The target is a DUF6894 domain-containing protein from Microvirga aerilata, and the binder is an antibody Fv with a heavy and a light chain. All structures and outcomes here are computed, and no experiment supports these judgments of interface quality.

Target sequence: MPRYFFNVHIGSDVLGDPDGQDLRDPDQAWEVAKAMAQNLMQTKFEQPINWASSHIEVKDQADEIILEFPFLEAIQIDTQPH

Starting design: VH: EVQLVQSGAEVKKPGASVKVSCKASGYDFTDYNIYWVRQAPGQGLEWIGEIDPEDGGANFNEKFKSRATLTVDTSTSTAYLELSSLRSEDTAVYYCARRSPRPYWGQGTLVTVSS VL: DIQMTQSPSSLSASVGDRVTITCKASQNVRFRLAWFQQKPGKAPKGLIYSKTLLESGVPSRFSGSGSGTDFTLTISSLQPEDFATYYCQQLLSTAVTFGQGTKVEIK

Structure prediction before any mutation:
């Protein structure tokens, strides 16, 4: 399984991902990034976070950036819940 | 560096077949599917099909399903498109591409079908 | 299949103008959107992948934006070498599909 690395960029700060995750494909990596963003935005931090300028950078094993997930893209307007 | 290098231009008569090669380098060939696209003169881009190099499984645009064959040779990291029963409207530039977030395309192969 | 609708089909602009091209997908394509530039007689050249990421060697005047179904390619200051046709492409579904193209002409 390919390995992907999820680096969290909050302003100029970077929370690196030294271990990564083995995932099926980049689409699964997108869903993981979405879930990470949702979880982090619901987490209470001691300092206010500017999510509008923050993103999750996803890299593959070749150190190529395959996608960037802006935190605000994880804001989900639920139009059809069960 | 990821590269897809295609075979040279072909001139064919109606009713013949053509086989275009696409040699991949710079990555593990079995990690990504290869898809094929064509562009007729003055026209847009049209998907033909794709192949999984791991098991040779292929999916096709219905338009081409009866005439197109996709194969791979993993020992040479090469994908092939064969199009049979050629018609003049098959005149186009044929491209291979790696199915990945980052677009990697071959340089194109002009196939001309004329009497 | 996911239909890709590109607009406008053509435009004319002066050097230095800001140009925007839009692409709409018939369903959510997540990050699986790319933009290509094609000059007459040449193969398509990648500009933008994964919605917003610039290909190596692409000038910073090109940018991609959008999410879900609505996407935009922007050229912030049009240059004479930007005369070309631009295509969007989705890679989410098995059947890869393209916008109809936008021809950009320089006045």
């Amino acid at each position: 399984m390919p390995r992907y690395f999820f680096n969290v960029h909050i302003g100029s700060d970077v929370l690196g991902d030294p271990d990564g995750q083995d995932l099926r494909d980049p689409d699964q990596a997108w869903e993981v990034a979405k879930a990470m963003a949702q979880n982090l935005m619901q987490t209470k931090f001691e300092q206010p976070i500017n999510w509008a300028s923050s993103h999750i950078e996803v890299k593959d094993q070749a150190d190529e950036i395959i996608l960037e997930f802006p935190f605000l893209e994880a804001i989900q307007i639920d139009t059809q819940p069960h | 560096e990821v590269q897809l290098v295609q075979s040279g231009a072909e001139v064919k008569k109606p009713g013949a077949s053509v086989k275009v090669s696409c040699k991949a380098s710079g990555y593990d060939f079995t990690d990504y599917n290869i898809y094929w696209v064509r562009q007729a003169p003055g026209q847009g881009l049209e998907w033909i099909g794709e192949i999984d190099p791991e098991d040779g499984g292929a999916n096709f645009n219905e338009k081409f399903k009866s005439r197109a064959t996709l194969t791979v040779d993993t020992s040479t990291s090469t994908a092939y498109l064969e199009l049979s029963s050629l018609r003049s409207e098959d005149t186009a530039v044929y491209y291979c591409a790696r199915r990945s977030p980052r677009p990697y395309w071959g340089q194109g192969t002009l196939v001309t079908v004329s009497s | 299949d996911i239909q890709m609708t590109q607009s406008p089909s053509s435009l004319s602009a002066s050097v230095g103008d800001r140009v925007t091209i839009t692409c709409k997908a018939s369903q959510n394509v997540r990050f699986r959107l790319a933009w290509f530039q094609q000059k007459p007689g040449k193969a398509p050249k990648g500009l933008i992948y994964s919605k917003t990421l610039l290909e190596s060697g692409v000038p910073s005047r090109f940018s991609g934006s959008g999410s879900g179904t609505d996407f935009t390619l922007t050229i912030s200051s049009l240059q004479p070498e930007d005369f070309a046709t631009y295509y969007c492409q989705q890679l989410l579904s098995t059947a890869v599909t393209f916008g109809q193209g936008t021809k950009v002409e320089i006045k």

Residues are numbered sequentially along each chain. The site on the target joins a helix carrying Pro26, Asp27, Trp30 and Glu31 to a loop and strand running from Glu64 through Ile65, Ile66, Leu67 and Glu68, with Glu73 nearby. It mixes acidic side chains with hydrophobic ones.

## Trial 1: light Arg32

What does light Arg32Met do? It scores far below the starting design. This CDR-L1 arginine forms a salt bridge with target Asp27. Methionine is long but uncharged and cannot replace that pairing, and the variant has no reliable predicted placement.

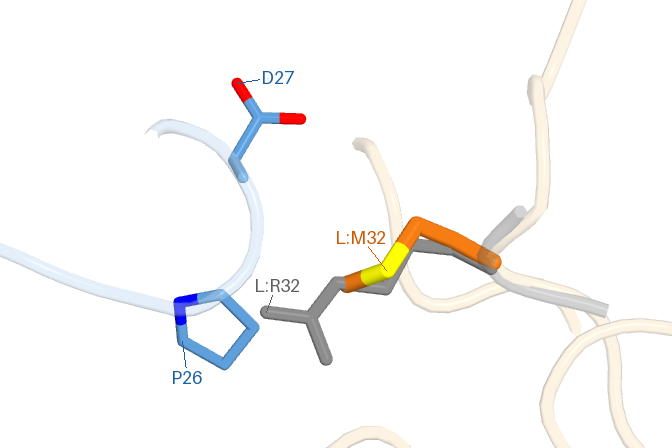
Light Arg32Met beside target Pro26 and Asp27, with the old side chain gray, the new one orange and target residues blue. Here and below, any dashes link polar atoms that lie close in one sampled model; the text follows the consensus of the predictions, so the two can differ.

## Trial 2: light Arg30

How does light Arg30Leu fare in the same loop? It makes a much poorer predicted binder than the start. Arginine lies against target Trp30 and pairs with Glu31. With leucine, no dependable complex emerges, suggesting that hydrophobic contact alone is insufficient here.

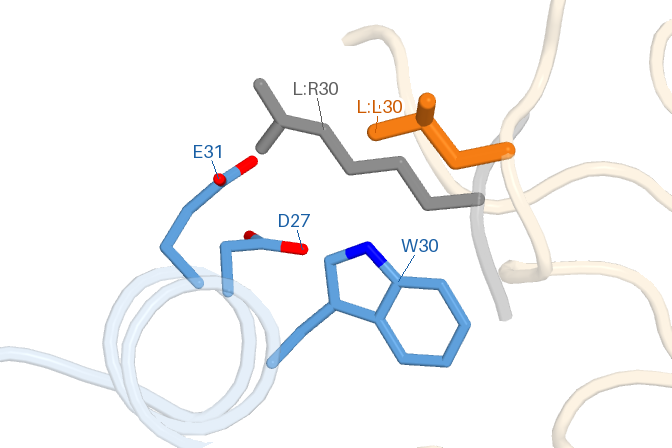
Light Arg30Leu with target Asp27, Trp30 and Glu31.

## Trial 3: light Arg30, Ser50 and Thr52

What if light Arg30Leu comes with light Ser50Arg and Thr52Leu? The combination scores far below the start. In CDR-L2, Ser50 hydrogen-bonds to the backbone of target Ile66 and rests against Leu67, while light Thr52 only grazes target Glu68. Arginine may crowd the serine's spot, but the new arrangement is uncertain, and Arg30Leu alone already causes a large drop.

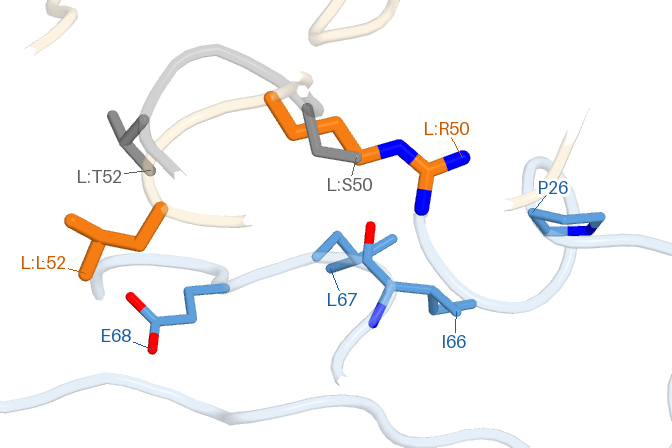
Light Ser50Arg and Thr52Leu near target Ile66, Leu67 and Glu68.

## Trial 4: light Leu92

Does light Leu92Ala make a difference? It scores about level with the start and is not kept. This CDR-L3 leucine just brushes target Asp27, and alanine makes no consistent contact, so there is apparently little to lose.

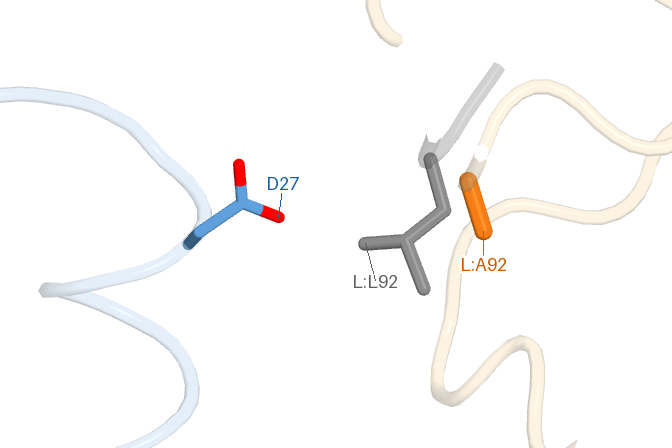
Light Leu92Ala near target Asp27.

## Trial 5: heavy Pro101 and light Phe31

What comes of pairing heavy Pro101Gly with light Phe31Leu? The result is a far poorer predicted binder than the start. The CDR-H3 proline sits against target Pro26 and Ile66, and the CDR-L1 phenylalanine against target Pro26, Trp30 and Leu67. The variant cannot be placed with confidence. A looser loop, the missing aromatic ring or both could be responsible.

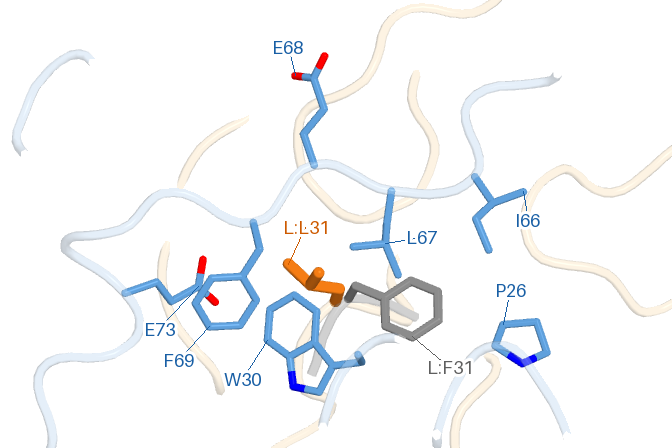
Light Phe31Leu among target Pro26, Trp30 and Leu67.

## Trial 6: light Arg30, Tyr49 and Ser50

Where do light Arg30Glu, Tyr49Asn and Ser50Lys leave the design? It scores far below the start. Glutamate would put a negative charge beside target Glu31. The framework tyrosine and the serine, which hydrogen-bond to the backbone of target Ile65 and Ile66 respectively, are also gone. Without a trustworthy new structure, repulsion is only one candidate explanation.

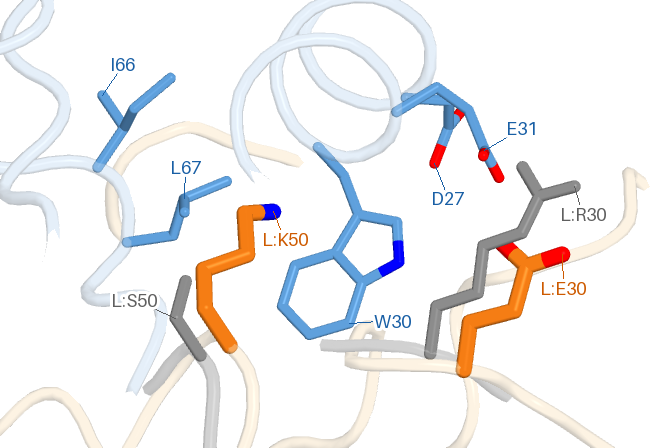
Light Arg30Glu and Ser50Lys with target Trp30, Glu31, Ile66 and Leu67.

## Trial 7: light Arg32, Tyr49 and Ser50

How about light Arg32Ser, Tyr49Leu and Ser50Gln? Together they give a much poorer predicted binder than the start. Serine cannot form the salt bridge to target Asp27, leucine has no hydroxyl for the target backbone, and glutamine needs extra room. The docking is unresolved, and any of these could matter.

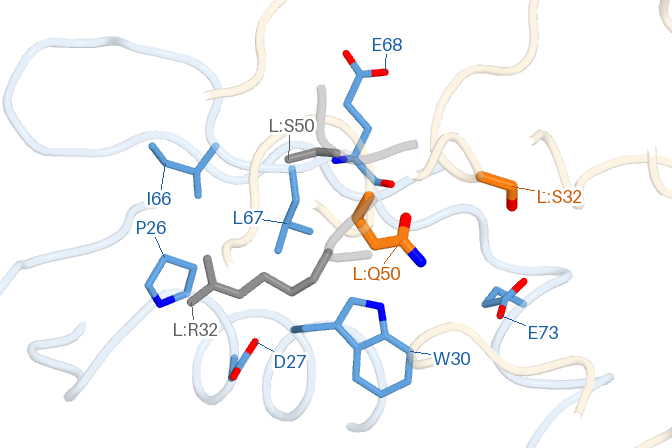
Light Ser50Gln and Arg32Ser near target Asp27, Ile66 and Leu67.

## Trial 8: heavy Pro101 and Arg102

What happens with heavy Pro101Tyr and Arg102Ile in CDR-H3? This pair scores far below the start. A bulky ring replaces the compact proline by target Pro26 and Ile66, and isoleucine cannot keep arginine's salt bridge with target Glu64. Crowding and lost charge are both plausible, though no clear binding geometry is predicted.

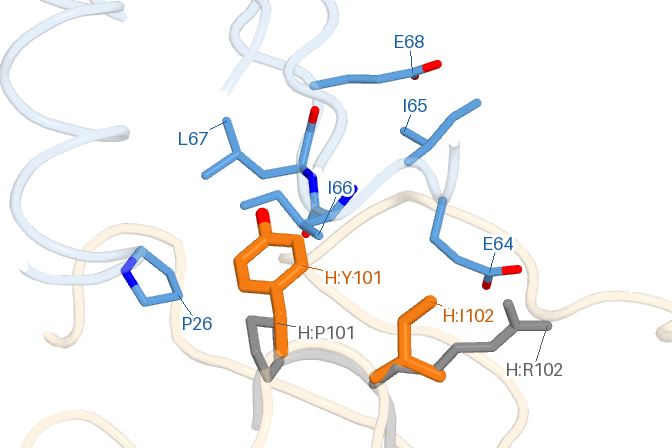
Heavy Pro101Tyr and Arg102Ile with target Pro26, Glu64 and Ile66.

## Trial 9: light Phe31 and Tyr49

How do light Phe31Leu and Tyr49Phe compare with the start? They make a poorer predicted binder. Both positions stay hydrophobic, but one gives up its ring beside target Trp30 and the other its hydroxyl by the target Ile65 backbone. Shape or hydrogen bonding may therefore matter, although the new contacts are uncertain.

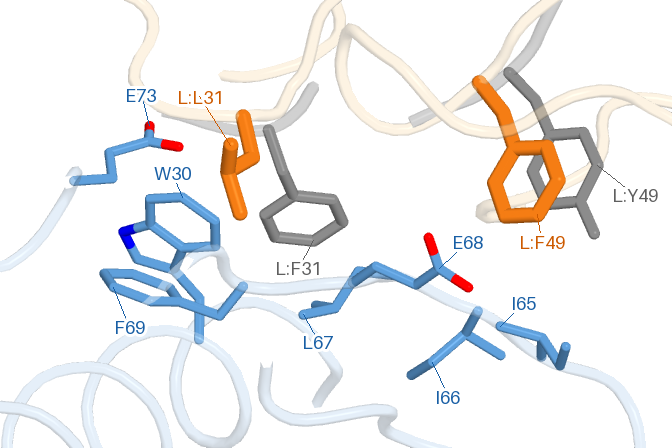
Light Phe31Leu and Tyr49Phe beside target Trp30, Ile65 and Leu67.

## Trial 10: light Lys51

What does light Lys51Arg do? It scores above the start and is carried forward in the best design so far. The CDR-L2 lysine forms a salt bridge with target Glu73. Arginine keeps it, while also leaning on target Trp30 and hydrogen-bonding to the backbone of Glu68. Its broad, flat guanidinium group probably lets it serve these neighbors at once.

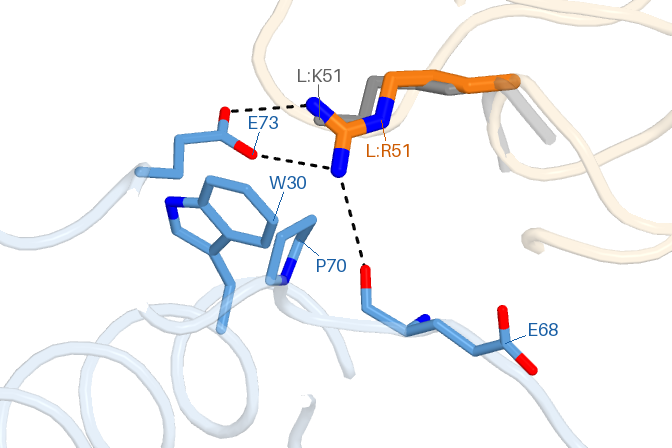
Light Lys51Arg with target Trp30, Glu68 and Glu73.

## Trial 11: light Arg32

With light Arg51 in place, how does light Arg32Gly fare? It scores far below the best design so far. Glycine leaves no side chain to pair with target Asp27, and the antibody's position becomes uncertain. Taken with the methionine result, this points to a need for the charge.

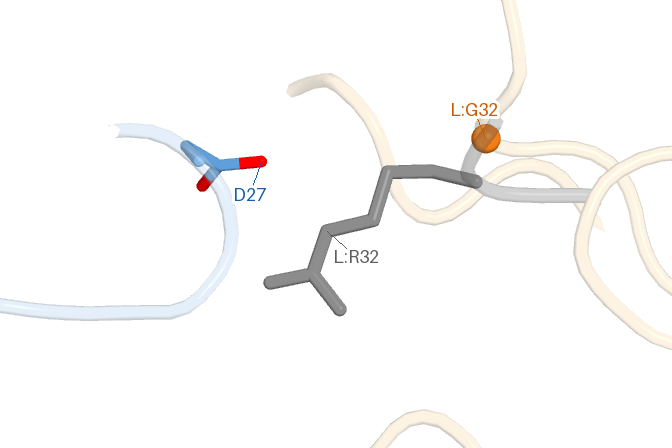
Light Arg32Gly beside target Asp27.

## Trial 12: light Arg30

And light Arg30Val? The variant is a much poorer predicted binder than the best design so far. Valine is short and cannot pair with target Glu31, and no convincing complex is modelled. As with leucine and glutamate, losing a long, positive side chain is the likely cause.

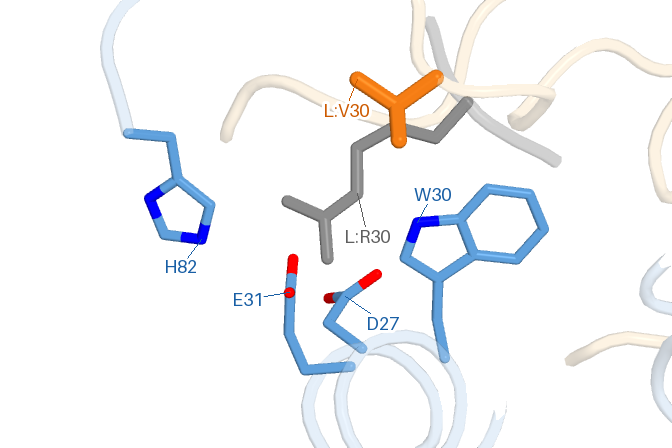
Light Arg30Val near target Asp27, Trp30 and Glu31.

## Trial 13: light Arg30 and Tyr49

What follows from light Arg30Lys plus Tyr49Trp? The pair scores below the best design so far. Lysine preserves the contact with target Trp30 and the salt bridge to Glu31. Tryptophan loses tyrosine's backbone hydrogen bond and merely skims target Glu64, Ile65 and Ile66, although heavy Arg102 gains packing against target Glu64. The contacts cast suspicion on tryptophan, but neither change is tested alone.

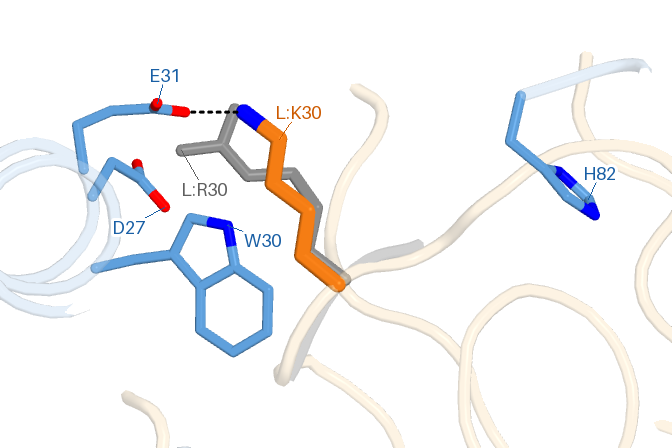
Light Arg30Lys with target Asp27, Trp30 and Glu31.

## Trial 14: light Leu53 and Glu55

How do light Leu53Ile and Glu55Asp fare in CDR-L2? They yield a better predicted binder than the best design so far, and both are kept. Isoleucine lies against target Ile65, Leu67 and Glu68, just as leucine does, and neither acid at light position 55 touches the target consistently. The contacts do not explain the gain or say which change supplies it.

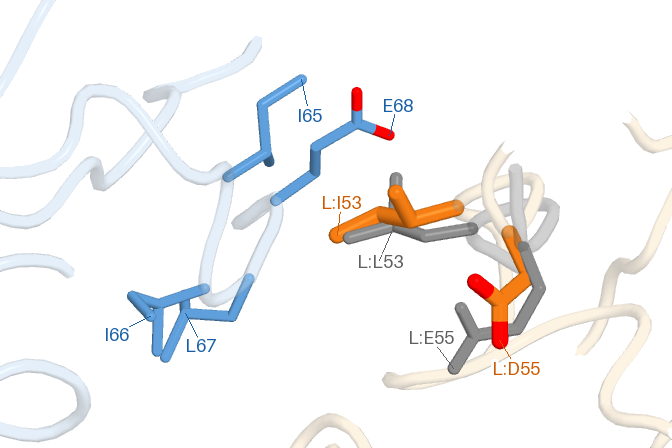
Light Leu53Ile and Glu55Asp with target Ile65, Leu67 and Glu68.

## Trial 15: heavy Arg102 and light Phe31

What about heavy Arg102Ser with light Phe31Val? This design scores far below the best design so far. Serine lacks the charge for target Glu64, and valine offers less surface to target Pro26, Trp30 and Leu67. Either loss could explain why the antibody finds no well-defined position.

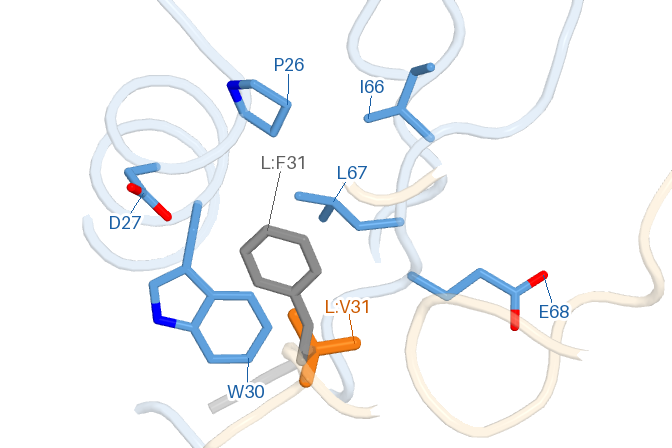
Light Phe31Val among target Pro26, Trp30 and Leu67.

## Trial 16: heavy Pro101, light Phe31 and Tyr49

What is the effect of heavy Pro101Ala with light Phe31Asn and Tyr49Met? Against the best design so far, it is a far poorer predicted binder. The changes remove the rings that meet target Pro26 and the hydroxyl by target Ile65. Thinner hydrophobic packing may contribute, but the modelled complex is too doubtful to show it.

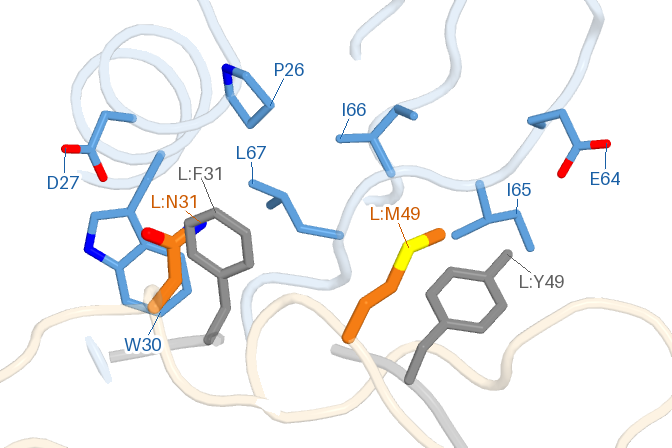
Light Phe31Asn and Tyr49Met near target Pro26, Trp30 and Ile65.

## Trial 17: heavy Asp28, light Arg30 and Leu91

Where does heavy Asp28Thr with light Arg30Lys and Leu91Thr lead? It scores above the best design so far, and all three changes are kept. Lysine meets target Trp30 and Glu31 as arginine does. Heavy position 28 in CDR-H1 and light position 91 in CDR-L3 have no lasting target contact before or after. Lysine is evidently tolerated, but the contacts leave the improvement unexplained.

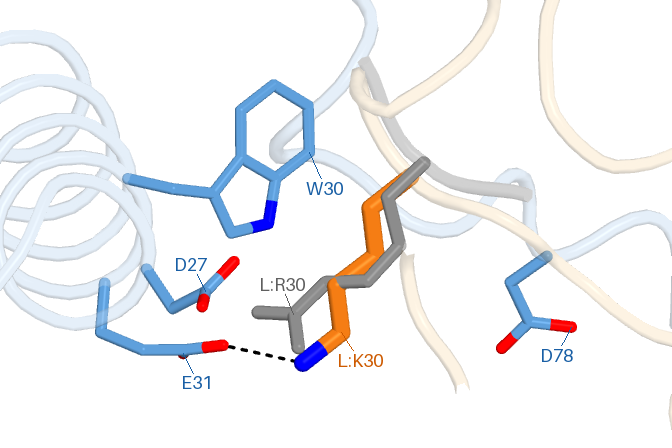
Light Arg30Lys beside target Asp27, Trp30 and Glu31.

## The resulting design

The best design overall is: VH: EVQLVQSGAEVKKPGASVKVSCKASGYTFTDYNIYWVRQAPGQGLEWIGEIDPEDGGANFNEKFKSRATLTVDTSTSTAYLELSSLRSEDTAVYYCARRSPRPYWGQGTLVTVSS VL: DIQMTQSPSSLSASVGDRVTITCKASQNVKFRLAWFQQKPGKAPKGLIYSRTILDSGVPSRFSGSGSGTDFTLTISSLQPEDFATYYCQQTLSTAVTFGQGTKVEIK

It carries heavy Asp28Thr and light Arg30Lys, Lys51Arg, Leu53Ile, Glu55Asp and Leu91Thr. It scores far above the start, with moderate confidence in its predicted interface.

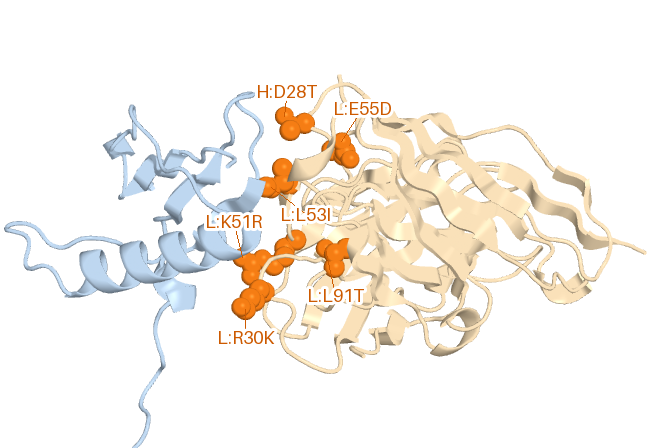
The final complex, with the target pale blue, the binder pale orange and side chains that differ from the start as orange spheres.

## What this target wants

The predictions favor long, positive side chains facing the target's acids: light Arg32 for Asp27, lysine or arginine at light position 30 for Glu31, and light Arg51 for Glu73. That last arginine, which also reaches target Trp30 and the Glu68 backbone, is the only improvement traced to a single change. In the final model, heavy Arg102 pairs with target Glu64, and heavy Tyr104 hydrogen-bonds to the same acid.

Alongside the charges, the predictions favor aromatic light Phe31, compact heavy Pro101 and aliphatic light Ile53 over the target's hydrophobic patch, with light Tyr49 and a small light Ser50 bonding to its backbone. Support for these residues and heavy Arg102 is less direct, since they are only changed in combination.

For predicted binding, avoid neutral replacements at light positions 30 and 32 above all. Be wary, too, of an acid at light position 30, bulk at light position 50, and giving up the ring of light Phe31 or the hydroxyl of light Tyr49.